# Reading a minibinder interface on a RapZ C-terminal domain

A phenylalanine sits on a loop of the target, a RapZ C-terminal domain-containing protein from unclassified Candidatus Melainabacteria. Nearby, a strand offers backbone hydrogen bonds, and a helix mixes aromatic and charged side chains. A 71-residue minibinder is modelled against this site. Every structure here is computed, and so is every judgment that a swap strengthens, weakens or preserves binding.

Target: MIIELVSFAFKNGDSPNCNYLIDVRFLNNPYYVQELKPLCGLDKDVIGFFKDNRDAQQFLKELYKWITYIIEANKKAKKEKIIIAIGCTGGQHRSPYIAECLGNHIVKKKLVSELTIYHTLLKKYNVAVTT

Starting binder: GREFSPEEREALVSGLSSAFSRLKFRDIKEFSPEEFLSAAMNFYLVSAVLLGEEEARRRVEEVVREYRELQ

Co-folded model of the target and the binder:
């Protein structure tokens, strides 16, 4: 099975084509912290901001349970690929952070044969292949 | 980072429930089963963080019941 993770910005209009849409706009927005505003969700200081945020960490915990469930369900349906879009307003901080964490979890637990992550606002692309 | 108060958490979940019902100017009754499932899963994930898993399950069950009654 192949998983594609796409982080995107709601402010840019249409969501990407996807099987599942995860809206993380409820998370505290580091954009309003002056030092974090110019950074992105992959930068050390923004990662630290979210690691200190209990709701963000609890959301990741729930998301890790959810990904196991949906992988199993889609394997039973014989789907070869699923696309998961993760969105926040700006697409710079919250959605790239969550997408990267989810992707790292999927790779670490070896849940699928291939994972891609595309951060649409950051224009950054990662591929991980397992066995 | 800043934690939400219990009152803020309740207001956020209530707002999400209302927005869920009116997403893109469409009523929940007009969702396909796949659209509804995706929206309900997202609502559960957020509600579980803000209110805890037991309360989130209870609220999702209510939304599921409403959807089924409208079909």
């Amino acid at each position: 099975m192949i998983i594609e993770l796409v982080s995107f910005a709601f402010k840019n209009g249409d969501s990407p084509n996807c099987n599942y849409l995860i809206d993380v706009r409820f998370l505290n927005n580091p954009y309003y912290v002056q030092e974090l505003k110019p950074l992105c969700g992959l930068d050390k200081d923004v990662i630290g901001f979210f690691k200190d945020n209990r709701d963000a960490q609890q959301f990741l915990k729930e998301l890790y349970k959810w990904i196991t469930y949906i992988i199993e369900a889609n394997k039973k349906a014989k789907k070869e690929k699923i696309i998961i879009a993760i969105g926040c307003t700006g697409g710079q901080h919250r959605s790239p952070y969550i997408a990267e964490c989810l992707g790292n979890h999927i790779v670490k637990k070896k849940l699928v044969s291939e994972l891609t992550i595309y951060h649409t606002l950051l224009k950054k692309y990662n591929v991980a292949v397992t066995t | 980072g800043r934690e939400f108060s219990p009152e803020e958490r309740e207001a956020l979940v209530s707002g999400l429930s209302s927005a869920f019902s009116r997403l893109k100017f469409r009523d929940i009754k007009e969702f396909s089963p796949e659209e509804f499932l995706s929206a309900a899963m997202n609502f559960y994930l957020v509600s579980a963080v803000l209110l805890g898993e037991e309360e989130a399950r209870r609220r999702v069950e209510e939304v599921v019941r409403e959807y089924r009654e409208l079909q």

Swaps always refer to the binder. Each is made on the running best, initially the starting design, which changes only where stated.

## Trial 1: R9H+N42Y

Binder R9, in helix 1, forms a salt bridge with target D55, while N42, in helix 2, hydrogen-bonds to the target's D23 backbone. After these swaps, the binder is predicted to hold on far more loosely than the running best does. No reliable pose emerges. Histidine is shorter and mostly neutral, and tyrosine may crowd the strand.

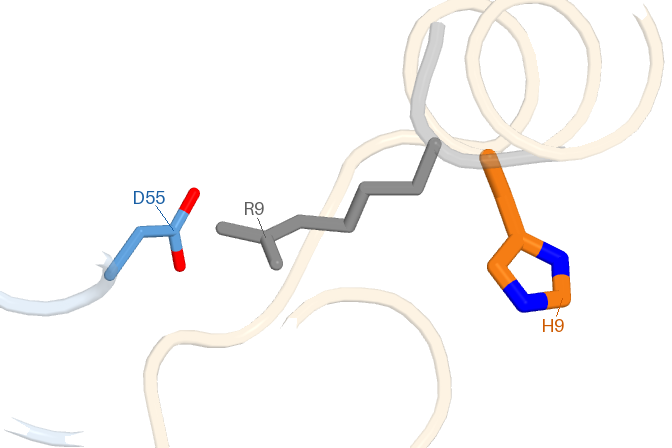
R9H (old side chain gray, new orange) is overlaid on the earlier pose beside target D55 (blue). Here and below, any dashes link polar atoms that lie close in one sampled model; some don't hold up in repeat predictions, and the text doesn't count them.

## Trial 2: R2Y+M41L

Binder R2, in the N-terminal loop, bonds through its backbone to target N28. M41, in helix 2, rests against target Y20, W66, Y69 and I70. The modelled binder likely binds far more loosely. Its placement is uncertain, but branched leucine may fit that hydrophobic patch less well than flexible methionine.

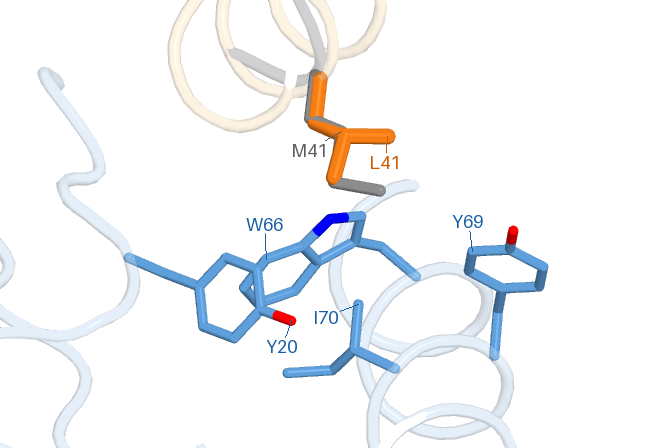
M41L is overlaid on the earlier pose with target Y20, W66, Y69 and I70.

## Trial 3: S38N

Binder S38, in helix 2, only grazes target N19, Y20 and L21. Probably, the swap leaves the modelled binder binding more tightly. N38 lies against target L21 and hydrogen-bonds to its backbone, as N42 now also does. Securing the strand seems to outweigh lost hydrophobic contacts at binder M41 and L45. This becomes the running best.

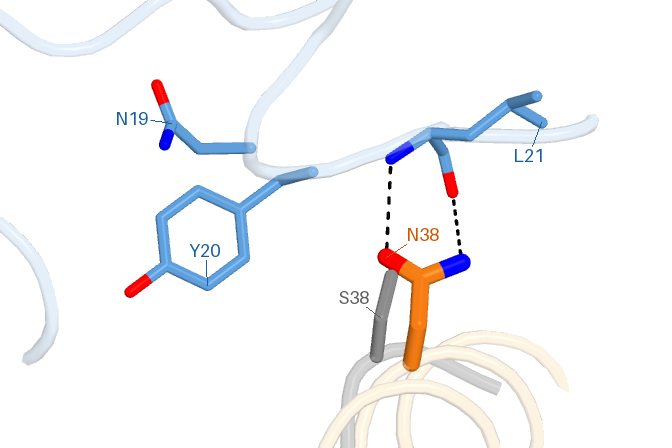
S38N is shown with target N19, Y20 and L21.

## Trial 4: G1S+F4Y+K24R+F25G

All four sit in binder loops. G1 brushes target D52, F4 brushes target F26 and D55, and K24 and F25 make no lasting contact. The computed verdict is improved binding. S1 meets target F49 and hydrogen-bonds to N53, while Y4's added hydroxyl allows a bond to the target's F26 backbone. R24 and G25 stay clear. An anchored N-terminus is a plausible cause, though no swap is isolated. All four carry forward.

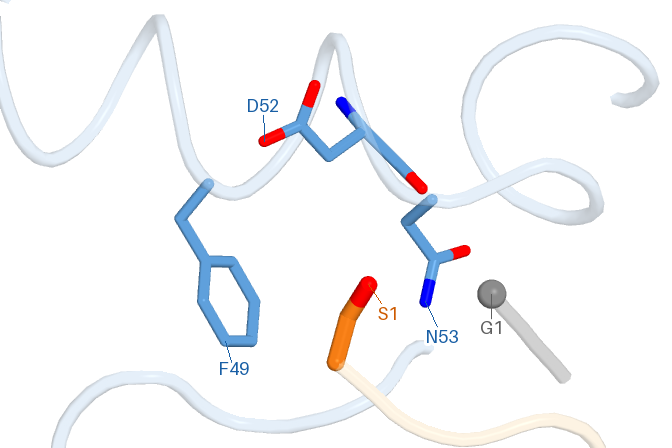
G1S is shown with target F49, D52 and N53, the old binder overlaid on the new pose.

## Trial 5: N42R+A48Y

Binder N42 bonds to the backbone of target L21 and D23, and A48, in helix 2, sits against target E62. With these swaps, predicted affinity falls steeply. The model cannot settle on a pose, perhaps because both replacements need more room than this helix face has.

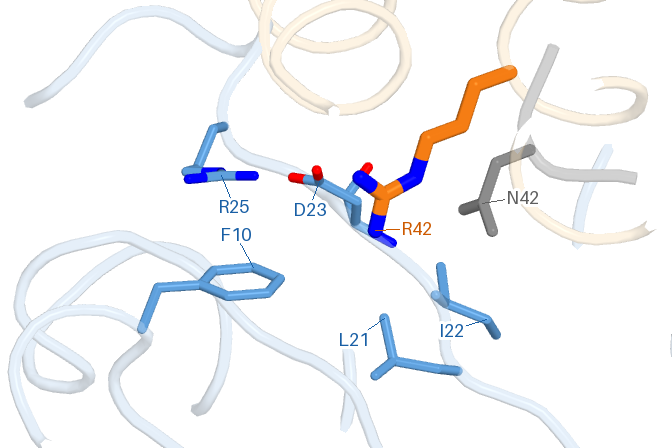
N42R is overlaid on the earlier pose with target L21, I22 and D23.

## Trial 6: Y4H+M41P+L50T+E53Y

Binder Y4 and L50 touch target F26, M41 touches target W66, and E53, in helix 3, pairs with target K65. The variant is expected to grip far more loosely than the running best. No dependable pose results. Proline may disrupt helix 2, although the lost charge and smaller side chain at 50 could also matter.

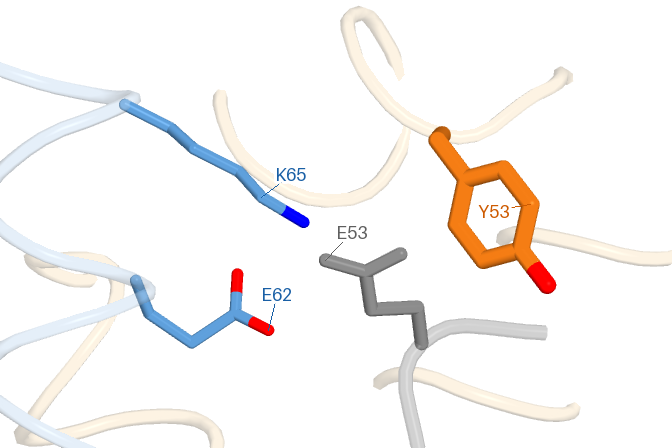
E53Y is overlaid on the earlier pose with target E62 and K65.

## Trial 7: Y4H+E53D

Binder Y4 bonds to the target's F26 backbone, and E53 reaches target K65 while lying near the like-charged E62. The modelled binder likely binds more loosely. H4 keeps the bond and adds one to target N28. D53, however, loses the salt bridge and stays near E62, suggesting that the shorter acid keeps the repulsion without the reward.

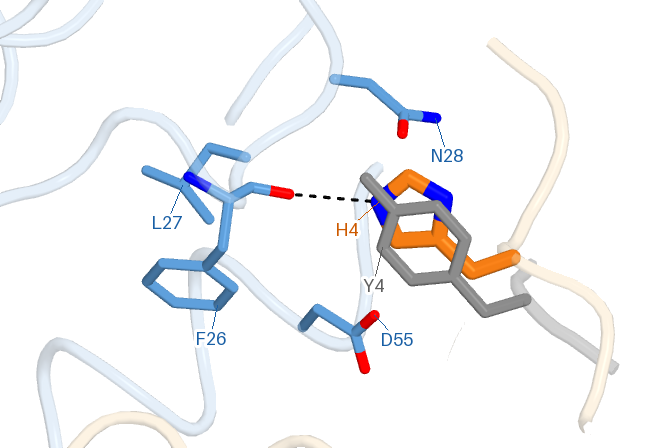
Y4H is shown with target F26, L27, N28 and D55.

## Trial 8: R2N+Y4K+N42H+L50M

Binder R2 holds target N28, Y4 and L50 meet target F26, and N42 bonds to the strand. The prediction is that these swaps leave the binder less tightly bound. N2 keeps its bond, K4 adds a salt bridge to target D55, and M50 also reaches D55. H42 retains only the bond to target D23, and binder S1 releases target F49 and N53. Those losses may outweigh the gains.

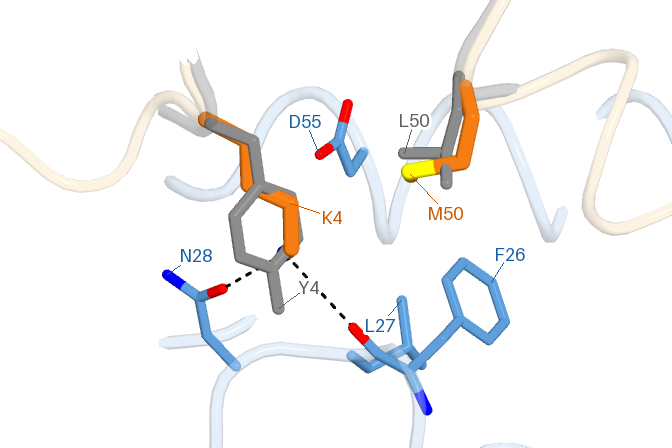
Y4K+L50M is shown with target F26, N28 and D55.

## Trial 9: R2N+Y4I+R9Q+V49L

Binder R2, Y4 and R9 make polar contacts with target N28, F26 and D55, respectively. V49, in helix 2, nestles among target F26, D55, Q58 and F59. The computed verdict is greatly reduced binding. No credible pose is found. Isoleucine lacks a hydroxyl, glutamine lacks a charge, and leucine may overfill valine's space.

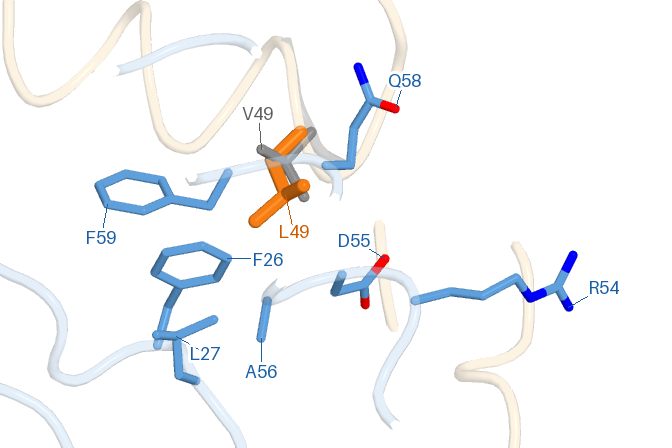
V49L is overlaid on the earlier pose with target F26, D55, Q58 and F59.

## Trial 10: R9K+L23M+L45F+E53K

Binder R9 and E53 pair with target D55 and K65. L45, in helix 2, touches target F59 and E62, and loop residue L23 has no stable contact. Here predicted affinity slips. F45 additionally reaches target L63 and W66, but K9 loses D55 and K53 faces the like-charged K65. Extra hydrophobic contact apparently cannot make up for the broken salt bridges.

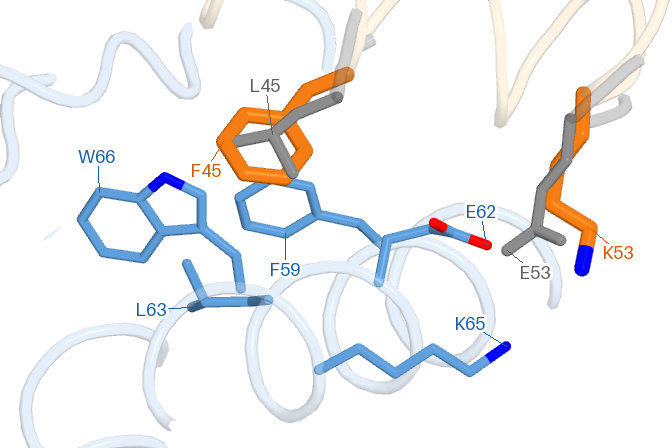
L45F+E53K is shown with target F59, E62, L63, K65 and W66.

## Trial 11: E3S+A48K

Binder E3, in the N-terminal loop, skims target R54, and A48 touches target E62. The variant is predicted to hold on about as tightly as the running best. S3 makes no regular contact. K48 forms a salt bridge with E62 but approaches target K65, so attraction and repulsion may cancel. Neither swap is kept.

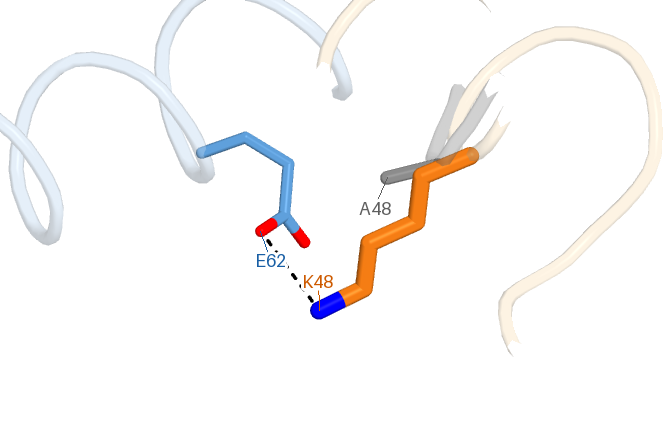
A48K is shown with target E62.

## Trial 12: V46W

Binder V46, in helix 2, leans on target F26. After this swap, the modelled binder likely binds more loosely. W46 reaches target L27 and F59 and bonds to the D23 backbone, yet binder R2 and Y4 lose their bonds to target N28 and F26. The large ring probably dislodges the N-terminal loop.

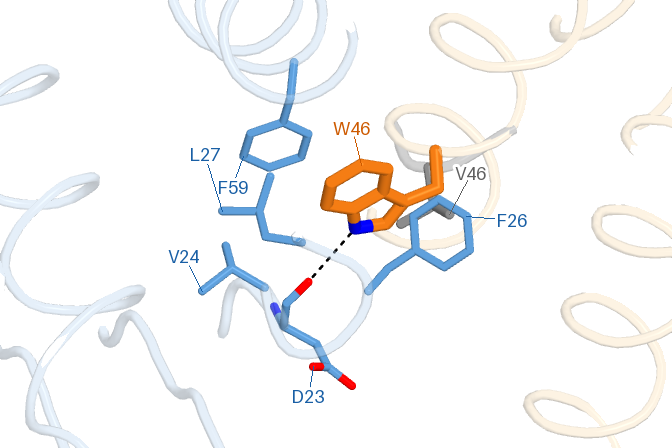
V46W is shown with target D23, F26, L27 and F59.

## Trial 13: R2N+R9H

Binder R2 bonds to target N28, and R9 pairs with target D55. In the model, the swaps probably leave the binder less tightly bound. Both interactions vanish, along with binder S1's contacts. Since N2 keeps its bond in trial 8, losing R9 is the likelier cause.

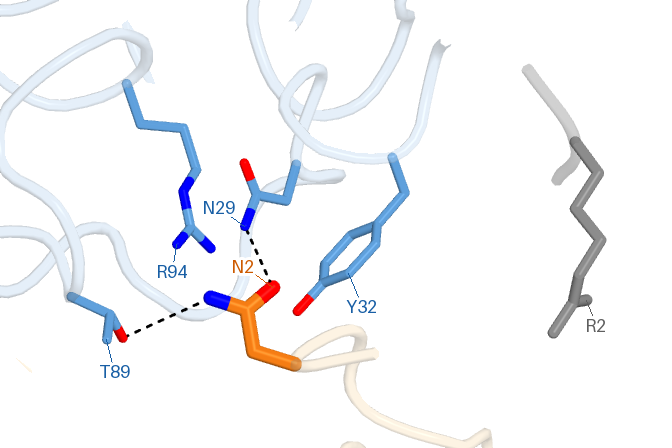
R2N is shown with target N29 and Y32, the old binder overlaid on the new pose.

## Trial 14: R9N+L45M+A48H+V49L

Binder R9 pairs with target D55, while L45, A48 and V49 line the target helix around F59 and E62. The computed verdict is sharply reduced binding. No trustworthy pose remains to explain it, though trial 9 likewise combines an uncharged position 9 with V49L.

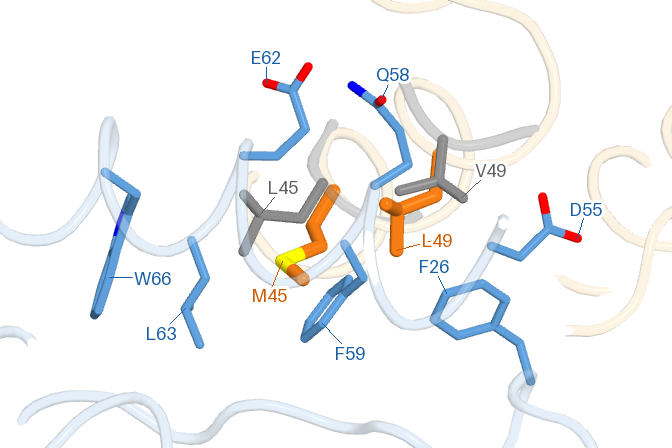
V49L+L45M is overlaid on the earlier pose with target F26, F59, E62 and W66.

## Trial 15: N42Y+V49R

Binder N42 bonds to the target strand, and V49 fits beside target F26 and F59. Predicted affinity drops a long way. The pose is unresolved. Tyrosine may obstruct the strand, and arginine would push a long, charged side chain into a snug, partly aromatic space.

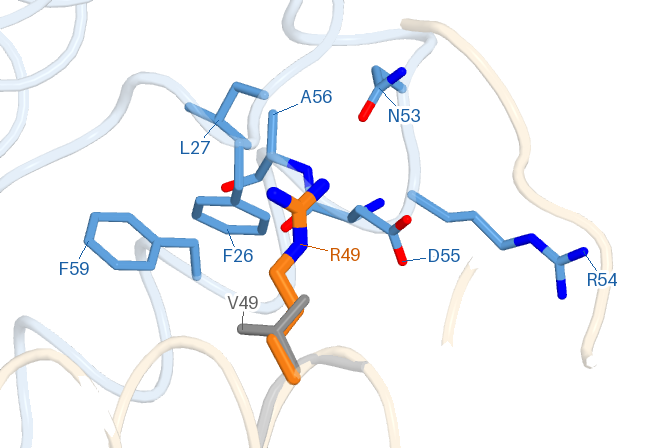
V49R is overlaid on the earlier pose with target F26, D55 and F59.

## Trial 16: Y4Q+A48Y

Binder Y4 bonds to the target's F26 backbone, and A48 touches target E62. The variant is expected to hold on much more loosely than the running best. Q4 bonds to target N28 instead, Y48 still meets E62, and binder S1 loses target N53. These modest shifts do not fully explain the drop.

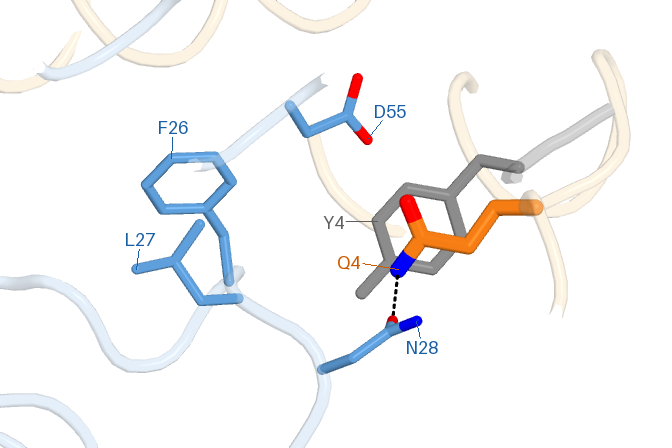
Y4Q is shown with target F26, L27, N28 and D55.

## Trial 17: R2Y+N42T+V49A+E53R

Binder R2 holds target N28, N42 the strand, V49 the hollow beside target F26, and E53 target K65. The modelled binder likely binds far more loosely. Y2 gains target F49 as binder S1 loses it, T42 drops target D23, and A49 no longer reaches target F26 or D55. R53 pairs with target E62 but nears K61 and K65. An underfilled hollow and charge repulsion may both contribute.

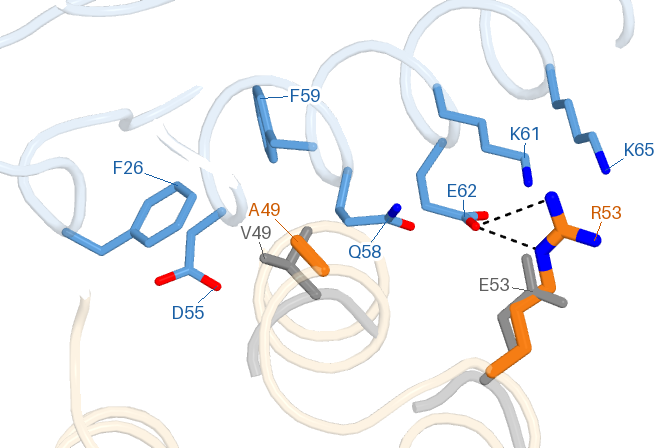
V49A+E53R is shown with target F26, F59, K61, E62 and K65.

## Trial 18: L45E+A48K

Binder L45 touches target F59 and E62, and A48 also touches E62. The swaps are predicted to leave the binder much less tightly bound, with no convincing pose. A48K is tolerated in trial 11, so suspicion falls on L45E, which puts an acid between an aromatic ring and another acid.

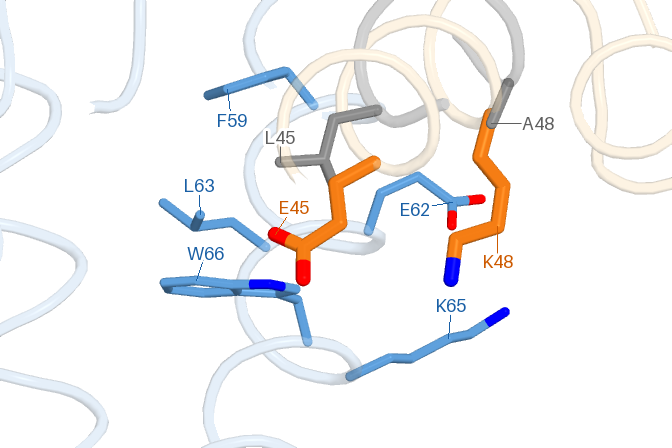
L45E+A48K is overlaid on the earlier pose with target F59, E62, K65 and W66.

## Trial 19: L12K+N38S

Binder L12, in helix 1, has no persistent contact, and N38 bonds to the target's L21 backbone. The computed verdict is improved binding. K12 only grazes target F26. The restored S38 keeps the L21 bond and, with binder M41, meets target Y20, while S1 and Y4 gain contacts with target N28. Given trial 3, serine's value may depend on the surrounding swaps, and K12 may act indirectly. Both swaps are kept.

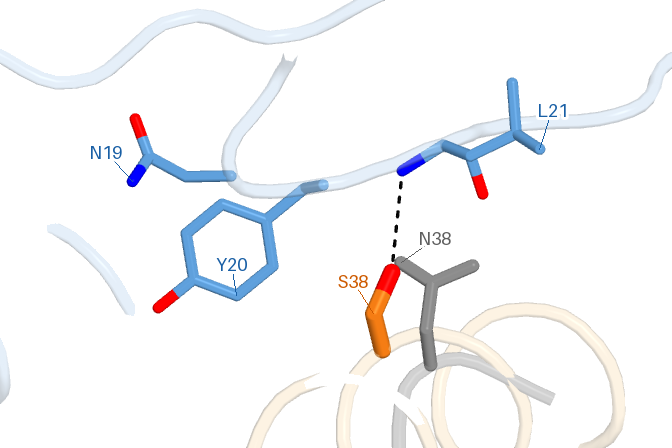
N38S is shown with target N19, Y20 and L21.

## What this target wants

The overall best comes from trial 19 and is predicted, with a confidently modelled interface, to bind far better than the start. It carries G1S+F4Y+L12K+K24R+F25G.

Final binder: SREYSPEEREAKVSGLSSAFSRLRGRDIKEFSPEEFLSAAMNFYLVSAVLLGEEEARRRVEEVVREYRELQ

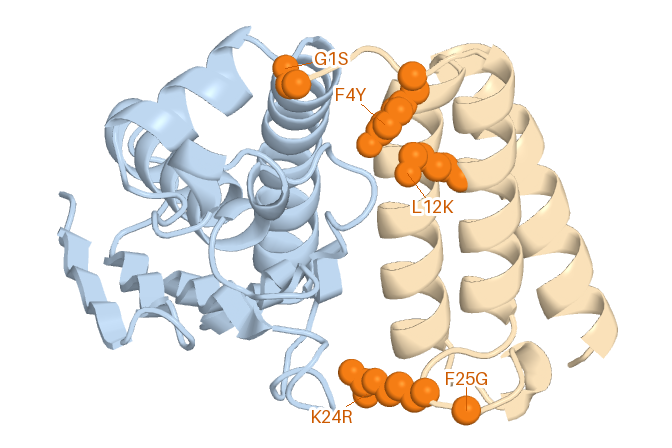
The final complex shows the target in pale blue, the binder in pale orange and changed side chains as orange spheres.

The predictions favor a hydrophobic face of moderate bulk on binder helix 2. M41 and L45 cover the patch around target W66, while V46, V49 and L50 surround target F26. Along the target strand, they favor compact hydrogen bonders: serine or asparagine at binder 38 and asparagine at 42.

Around that core, they favor binder S1 at target N53, the R2 backbone at target N28, and Y4 bonding to the target's F26 loop. Both salt bridges seem to need reach as well as charge, with arginine at binder 9 for target D55 and glutamate at 53 for target K65.

They disfavor tryptophan at binder 46 and, less certainly because the swaps come in groups, bulk at 42, aromatics at 48, resizing 49, an acid at 45 and proline in helix 2. New contacts seem to help little when they cost the existing anchors.